# Mutating a minibinder against a PIN domain nuclease

The target is the PIN domain nuclease of a bacterial toxin-antitoxin system.

Target sequence: MRLLLDTHVALWVRVDAPELPDAFRQALLDPGNEPLVSTISLAEIAVKKAVGKLALDQDFRVGLGAVGLDELPFTGAHASALDVLPLLHRDPFDRMLVAQAIAEDLTFLTVDEQCLRYDVRRL

Starting binder sequence: GKYKLSKKLSKKEIENFKRNARKFLKIVKRFAGISKELFEFVMELVDKIESEEMIEKFFEIATSNPPLEEYIEAFFEVFQRRLKAQ

The two are predicted to dock like this:
Amino acid sequence: MRLLLDTHVALWVRVDAPELPDAFRQALLDPGNEPLVSTISLAEIAVKKAVGKLALDQDFRVGLGAVGLDELPFTGAHASALDVLPLLHRDPFDRMLVAQAIAEDLTFLTVDEQCLRYDVRRL
Amino acid sequence: GKYKLSKKLSKKEIENFKRNARKFLKIVKRFAGISKELFEFVMELVDKIESEEMIEKFFEIATSNPPLEEYIEAFFEVFQRRLKAQ
């Protein structure tokens, strides 16, 4: 399965955080799965660093390759999917990720109950 | 051997195998806790792969290391399944 990690899950994987759920850890260890990080998550992390809400001592994007994660570009087609997405969640980054996951039929790895209100594939 | 491949692979298919193997080994190192020494050893094995016979040898050598065995066997099963589906 192609797994789209939300921004928090991507951060947890990048820094080996204990908050990473065991079910997600096991999904990453399954070689049949392809873990992906959206370029929207790269933008969100850059925004949070700029406003002082996130501190990372290494470049997040460069570190993705070191832990076996690939980037998935956010495209115009994904933006079109966002345009018709119901306003169930206020976070614009999360809404963009959900739209991308739906448009590409990706399995969305998140612990955010607001994101799970959307009809998005999950583990 | 146990890890026989049923067909010849193109140069592109070998390159794809190596890329996927490196990605998966990084995940295994991160979450399965294999030593830096074992990780570096098997990454060097991957780097040397130029043929399907060397892929078979990679699987034989990598699975002979108990911390890796279950992960590399799972990786082989996925690779074989995808190869047969082509």
């Amino acid at each position: 399965m192609r797994l789209l990690l939300d921004t928090h899950v991507a951060l947890w994987v990048r820094v080996d955080a204990p908050e990473l759920p065991d079910a997600f850890r096991q999904a990453l260890l399954d070689p049949g799965n392809e873990p992906l990080v959206s370029t929207i998550s790269l933008a969100e992390i850059a925004v949070k660093k700029a406003v002082g809400k996130l501190a990372l001592d290494q470049d997040f994007r460069v570190g993705l390759g070191a832990v076996g994660l690939d980037e998935l570009p956010f495209t115009g087609a994904h933006a079109s999917a966002l345009d018709v997405l119901p306003l169930l969640h206020r976070d614009p980054f999360d809404r963009m990720l959900v739209a991308q996951a739906i448009a590409e039929d990706l399995t969305f790895l998140t612990v955010d109950e607001q994101c799970l209100r959307y009809d998005v594939r999950r583990l | 051997g146990k890890y026989k491949l049923s067909k010849k692979l193109s140069k592109k298919e070998i390159e794809n195998f190596k890329r996927n193997a490196r990605k998966f080994l990084k995940i295994v190192k991160r979450f399965a806790g294999i030593s830096k020494e074992l990780f570096e050893f098997v990454m060097e094995l991957v780097d040397k792969i130029e043929s399907e016979e060397m892929i078979e040898k990679f699987f034989e050598i990598a699975t002979s290391n108990p911390p890796l065995e279950e992960y590399i066997e799972a990786f082989f099963e996925v690779f074989q399944r995808r190869l047969k589906a082509q």

All structures and binding effects here are computed predictions, with no experimental measurements behind them.

## R19V

What happens when binder R19 becomes valine?

Prediction: The modelled interaction is about as strong as before. Position 19 lies in binder helix 1, and neither side chain makes a lasting contact with the target, which probably explains the tolerance. The starting sequence remains the working design, the best so far and the basis for the next variant.

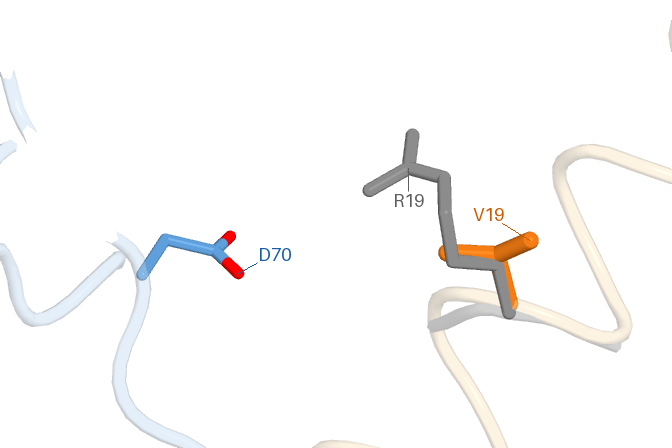
R19V near target D70, with the old side chain in gray, the new one in orange and target residues in blue. These views use one predicted model apiece and draw its polar contacts as dashes; only those that persist from model to model count as bonds in the text.

## R30Q

How does glutamine compare with arginine at position 30 of helix 1?

Prediction: Predicted affinity increases. Binder R30 hydrogen-bonds to the backbone of target V13 and R14 and touches D16, but its positive charge sits close to that of R14. Neutral glutamine keeps those bonds and rests against target V67, while binder F31 picks up the D16 contact. Relief of charge repulsion is a plausible reason for the gain. R30Q enters the working design.

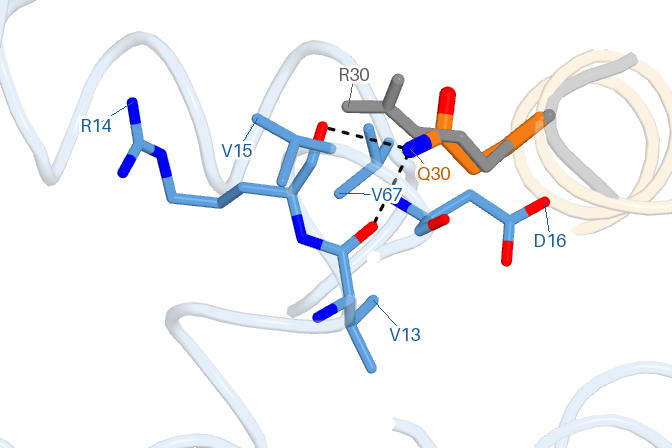
R30Q with target V13, R14, V15, D16 and V67.

## A32G

Does it matter if binder A32 loses its methyl group?

Prediction: Computed binding is essentially unchanged. Alanine and glycine at this helix 1 position both only graze target L29, so the methyl seems to add little. The working design keeps A32.

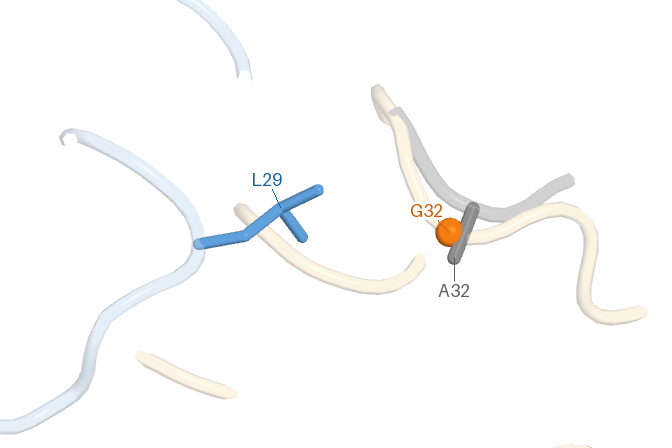
A32G beside target L29.

## Q30F + P66E

What follows from phenylalanine at 30 and glutamate at 66?

Prediction: The pair is predicted to weaken binding. Binder F30 lies against target R14, V15, D16 and V67, but its ring cannot supply glutamine's hydrogen bonds. Binder I27 gains a backbone hydrogen bond to target V67, while binder K26 loses touch with A66 and V67. Position 66, in helix 4, has no persistent target contact with either residue. That points toward Q30F as the cause without isolating it. Neither mutation is kept.

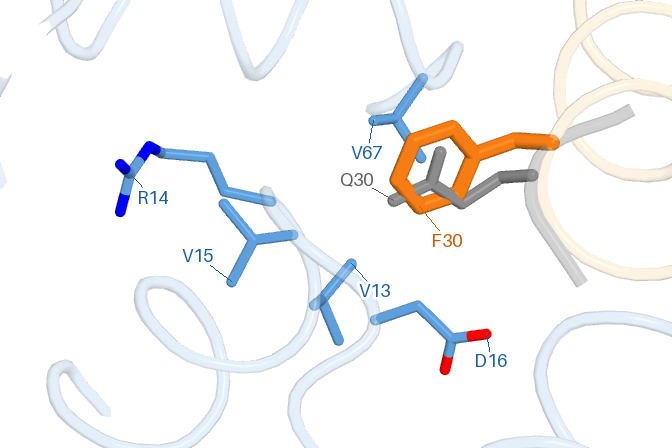
Q30F with target V13, R14, V15, D16 and V67.

## I27D + V78M

How does the binder respond to aspartate at 27 and methionine at 78?

Prediction: The modelled interaction gets much weaker, and the binder cannot be placed reliably. In the working design, I27 meets target L28 and L29, and V78 in helix 4 meets target P31 and G32. A charge beside the leucines could be costly, as could a longer side chain at 78. Both mutations are dropped.

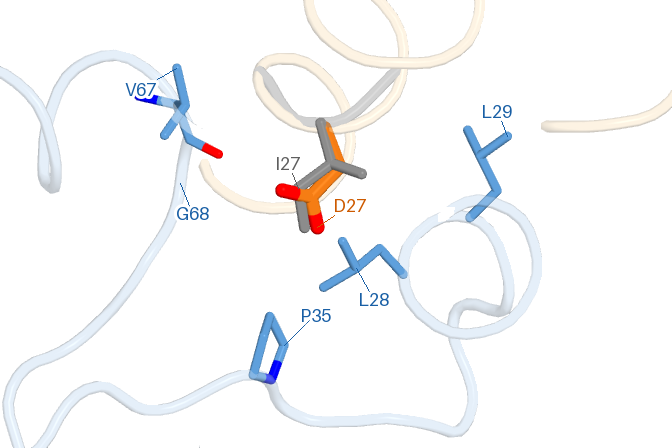
I27D laid onto the earlier design's pose, with target L28, L29, P35, V67 and G68.

## K23M + F24L

What do methionine at 23 and leucine at 24 do in helix 1?

Prediction: Predicted affinity falls sharply, and no dependable binding arrangement emerges. Binder K23 forms a salt bridge with target D70, which uncharged methionine cannot reproduce. Binder F24 covers target L29 and P31, and leucine offers them less surface. Either loss could matter, and the working design stays as it is.

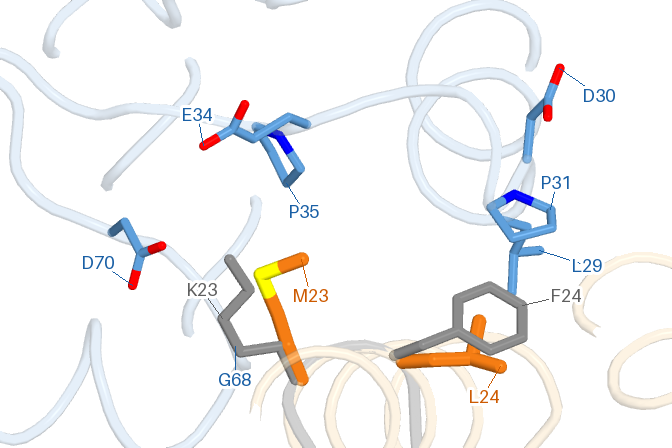
K23M + F24L laid onto the earlier design's pose, with target L29, D30, P31, P35 and D70 among the residues drawn.

## F31W + A74L

What is the effect of tryptophan at 31 together with leucine at 74?

Prediction: This variant is computed to be strongly unfavorable, with its position on the target uncertain. Binder F31, in helix 1, nestles among target V13, D16, L20, R25, L28 and L29. Binder A74, in helix 4, touches target P31. Both replacements are larger, so crowding at either site is possible. Neither is retained.

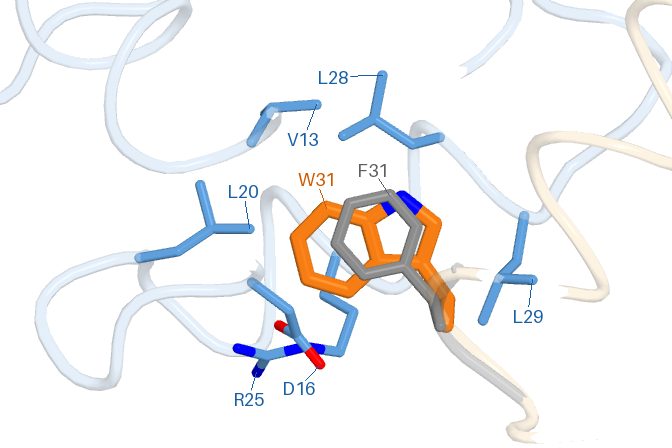
F31W laid onto the earlier design's pose, with target V13, D16, L20, R25, L28 and L29.

## I27W + Q30L

How do tryptophan at 27 and leucine at 30 fare?

Prediction: They are predicted to weaken binding greatly, leaving no trustworthy model of the complex. Tryptophan may be too bulky where binder I27 meets target L28 and L29. Leucine also lacks the amide with which binder Q30 bonds to the target backbone. The variant is set aside.

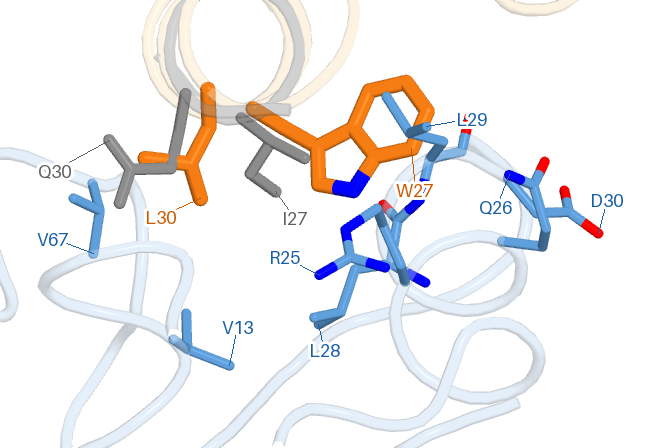
I27W + Q30L laid onto the earlier design's pose, with target V13, L28, L29 and V67 among the residues drawn.

## Q30L + F31I

What if leucine at 30 is paired with isoleucine at 31?

Prediction: Predicted affinity decreases steeply. Binder L30 touches target V13, D16 and V67 without hydrogen bonding. Binder I31 reaches only R25 and L29 of the target patch that phenylalanine covered, and binder I27 trades target L29 for G68. The missing hydrogen bonds may be important, but the two mutations cannot be judged separately. Both are discarded.

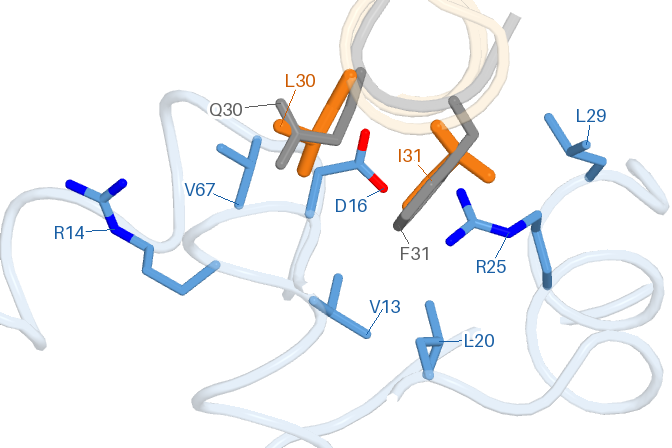
Q30L + F31I with target V13, R14, D16, L20, R25, L29 and V67.

## F24Q + Q30D

Where do glutamine at 24 and aspartate at 30 take the design?

Prediction: The modelled interaction becomes far weaker, with no reliable placement of the binder. Glutamine puts a polar group where binder F24 meets nonpolar target L29 and P31. Aspartate at 30 might attract target R14, but it is shorter than glutamine, cannot donate the same hydrogen bonds and would lie near target D16. The working design is unchanged.

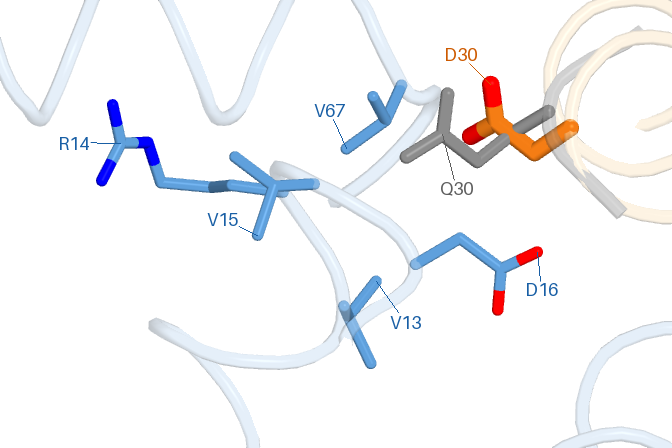
Q30D laid onto the earlier design's pose, with target V13, R14, V15, D16 and V67.

## Q30Y

What does tyrosine alone do at position 30?

Prediction: It is computed to be highly unfavorable. Yet binder Y30 hydrogen-bonds to the backbone of target V13, R14 and D16 and still touches V67. Elsewhere, binder F24 loses target L29, binder K26 loses V67, and binder I27 exchanges L28 for G68. Accommodating the ring may disturb the rest of helix 1, so hydrogen bonding alone does not appear sufficient here. Q30 stays.

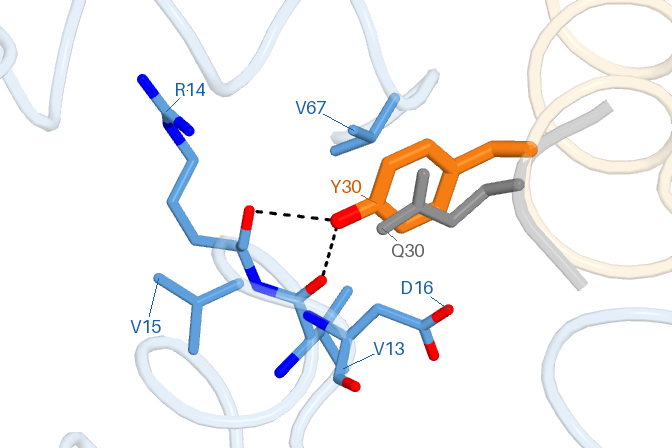
Q30Y with target V13, R14, V15, D16 and V67.

## Q30R + F31Y

What comes of restoring arginine at 30 alongside tyrosine at 31?

Prediction: A large drop in affinity is predicted. Binder R30 bonds to the backbone of target V13 but not R14, and Y31 lacks phenylalanine's contacts with target V13 and D16. Arginine was already less favorable than glutamine in the earlier comparison, and tyrosine's hydroxyl may add a cost in these largely nonpolar surroundings. Neither mutation is carried forward.

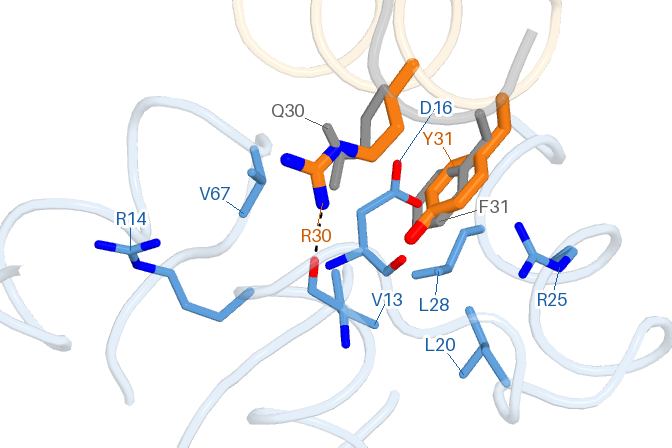
Q30R + F31Y with target V13, R14, D16, L20, R25, L28 and V67.

## F31V

How does valine compare with phenylalanine at position 31?

Prediction: Predicted affinity holds roughly steady. Binder V31 touches only target R25 and L29, but its backbone now hydrogen-bonds to R25. Binder V28 gains contact with target L29, binder Q30 with V13, and binder I27 moves from L29 to G68. These adjustments may offset the missing ring, which appears dispensable. With no clear gain, the working design keeps F31.

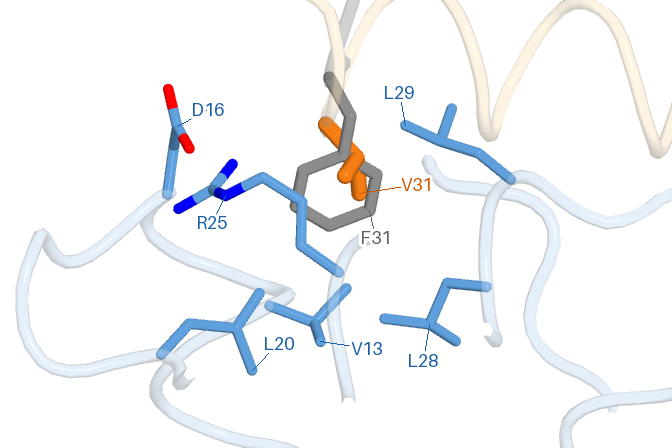
F31V with target V13, D16, L20, R25, L28 and L29.

## K23F + K26S

What happens when these helix 1 lysines become phenylalanine and serine?

Prediction: Modelled binding weakens drastically, and the binder's location becomes uncertain. Phenylalanine cannot replace the salt bridge from binder K23 to target D70. Serine is probably too short to mimic binder K26, which runs along target A66, V67 and G68 and bonds to the G65 backbone. Their separate costs are unknown, and both lysines stay.

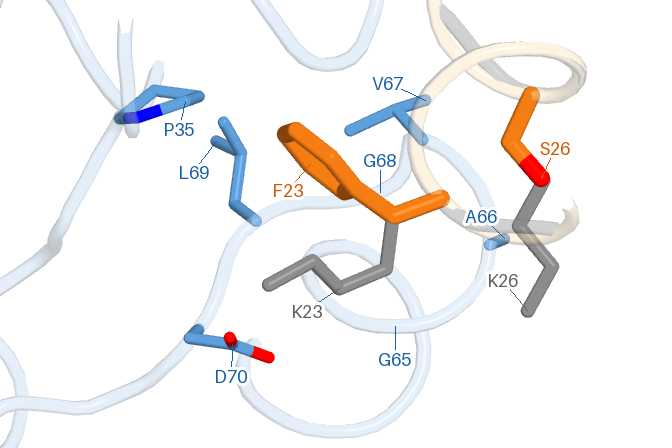
K23F + K26S laid onto the earlier design's pose, with target P35 and G65 through D70.

## F24M + V78I

How does the design take methionine at 24 and isoleucine at 78?

Prediction: The combination is computed to be very unfavorable and yields no dependable complex. Binder F24 and V78 both touch target P31, from helices 1 and 4 respectively. The replacements remain nonpolar, which suggests that shape matters around this proline, though either could be responsible. Neither is adopted.

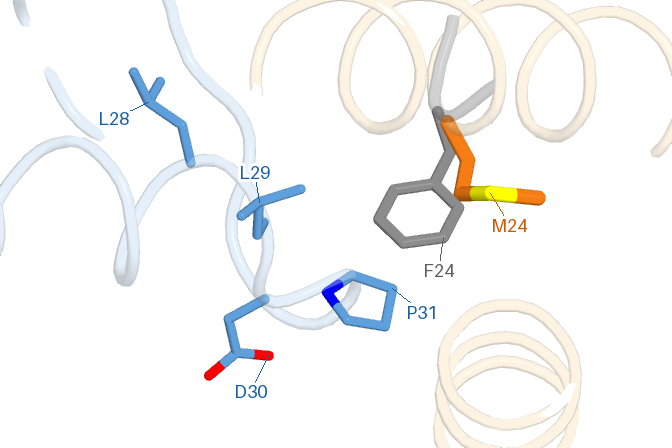
F24M laid onto the earlier design's pose, with target L28, L29, D30 and P31.

## F24Y + F31L

What results from tyrosine at 24 with leucine at 31?

Prediction: The modelled interaction gets stronger. Binder Y24 preserves the ring's contacts with target L29 and P31 and adds a hydrogen bond to the L29 backbone. Binder L31 touches target L28 and L29 and, like valine earlier, bonds through its backbone to R25. Binder I27 leaves the target leucines and gains G68. The new bonds may explain the gain, but neither mutation is tested alone. Both join R30Q in the working design.

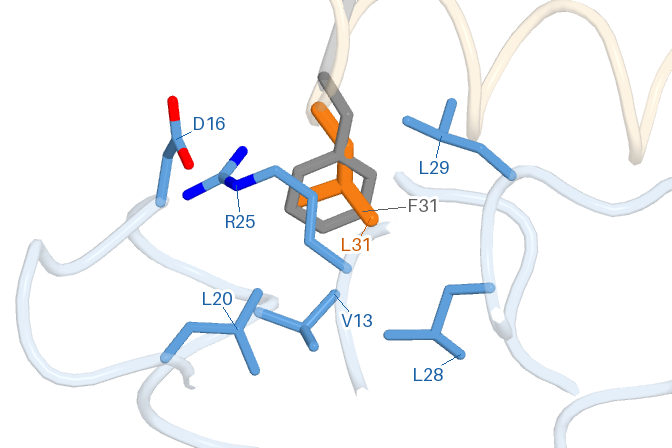
F31L with target V13, D16, L20, R25, L28 and L29.

## I27Y

What does tyrosine do in place of binder I27?

Prediction: Predicted affinity decreases greatly, and the binder shifts on the target. I27 now sits against target P35 and G68, whereas Y27 contacts target R61 and hydrogen-bonds to its backbone. Binder K26 also loses target A66. The ring may not fit isoleucine's space, and its new bond does not seem to compensate. I27 is retained.

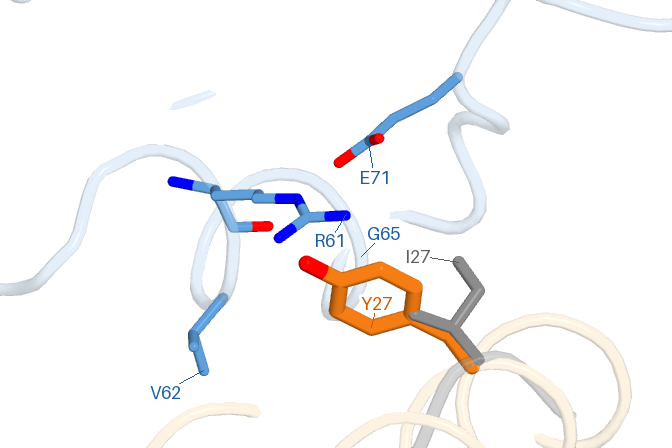
I27Y with the old binder laid onto the new pose, showing target R61, V62, G65 and E71.

## K23Y + Y24L

How do tyrosine at 23 and leucine at 24 perform together?

Prediction: They are expected to weaken binding severely, with no reliable fit to the target. Tyrosine lacks the charge that pairs binder K23 with target D70. Leucine lacks both the ring and the hydroxyl that binder Y24 presents to target L29 and P31. Either change could account for the result, and both are dropped.

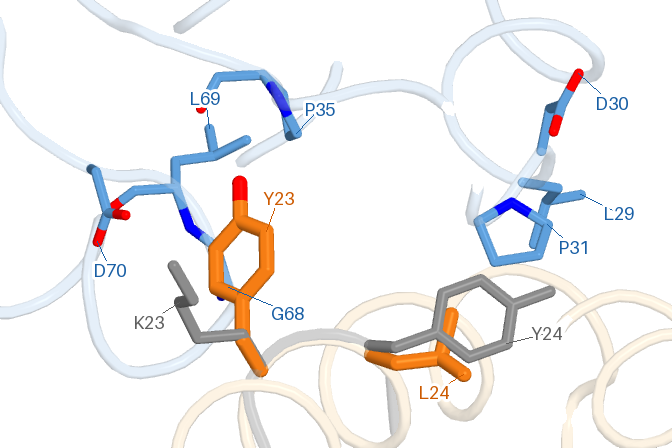
K23Y + Y24L laid onto the earlier design's pose, with target L29, P31 and D70 among the residues drawn.

## The resulting design

The best design overall carries F24Y + R30Q + F31L. It is predicted to bind much more strongly than the starting binder, and its interface is modelled with confidence.

Final binder sequence: GKYKLSKKLSKKEIENFKRNARKYLKIVKQLAGISKELFEFVMELVDKIESEEMIEKFFEIATSNPPLEEYIEAFFEVFQRRLKAQ

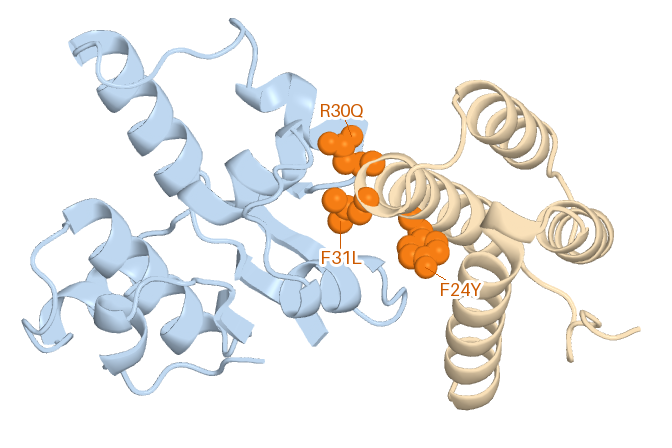
The whole final complex, with the target in pale blue, the binder in pale orange and side chains that differ from the start as orange spheres.

## What this target wants from a binder

The predictions favor a helix 1 that combines nonpolar contact with hydrogen bonds to the target backbone. At binder position 30, they favor neutral glutamine, bonding to target V13 and R14. At 24, they favor an aromatic ring over target L29 and P31, with tyrosine also bonding to L29. At 31, a moderate nonpolar side chain can suffice: valine matches phenylalanine, and leucine is favorable together with Y24.

The modelled interface also uses binder K23 to pair with target D70, K26 to lie along target A66 to G68, and compact, nonpolar I27 to meet target P35 and G68. From helix 4, Y71 touches target L29, while A74, F75 and V78 gather around target P31, and R82 bonds to the target G32 backbone.

The clearest things to avoid, on these predictions, are tyrosine at 27 or 30 and arginine at 30. Variants that remove either interface lysine, lose the ring at 24, put aspartate or a nonpolar residue at 30, or enlarge 74 or 78 are also computed to be unfavorable. So are those with aspartate or tryptophan at 27, or tryptophan, tyrosine or isoleucine at 31. All of these involve paired mutations, so the individual lessons are less certain.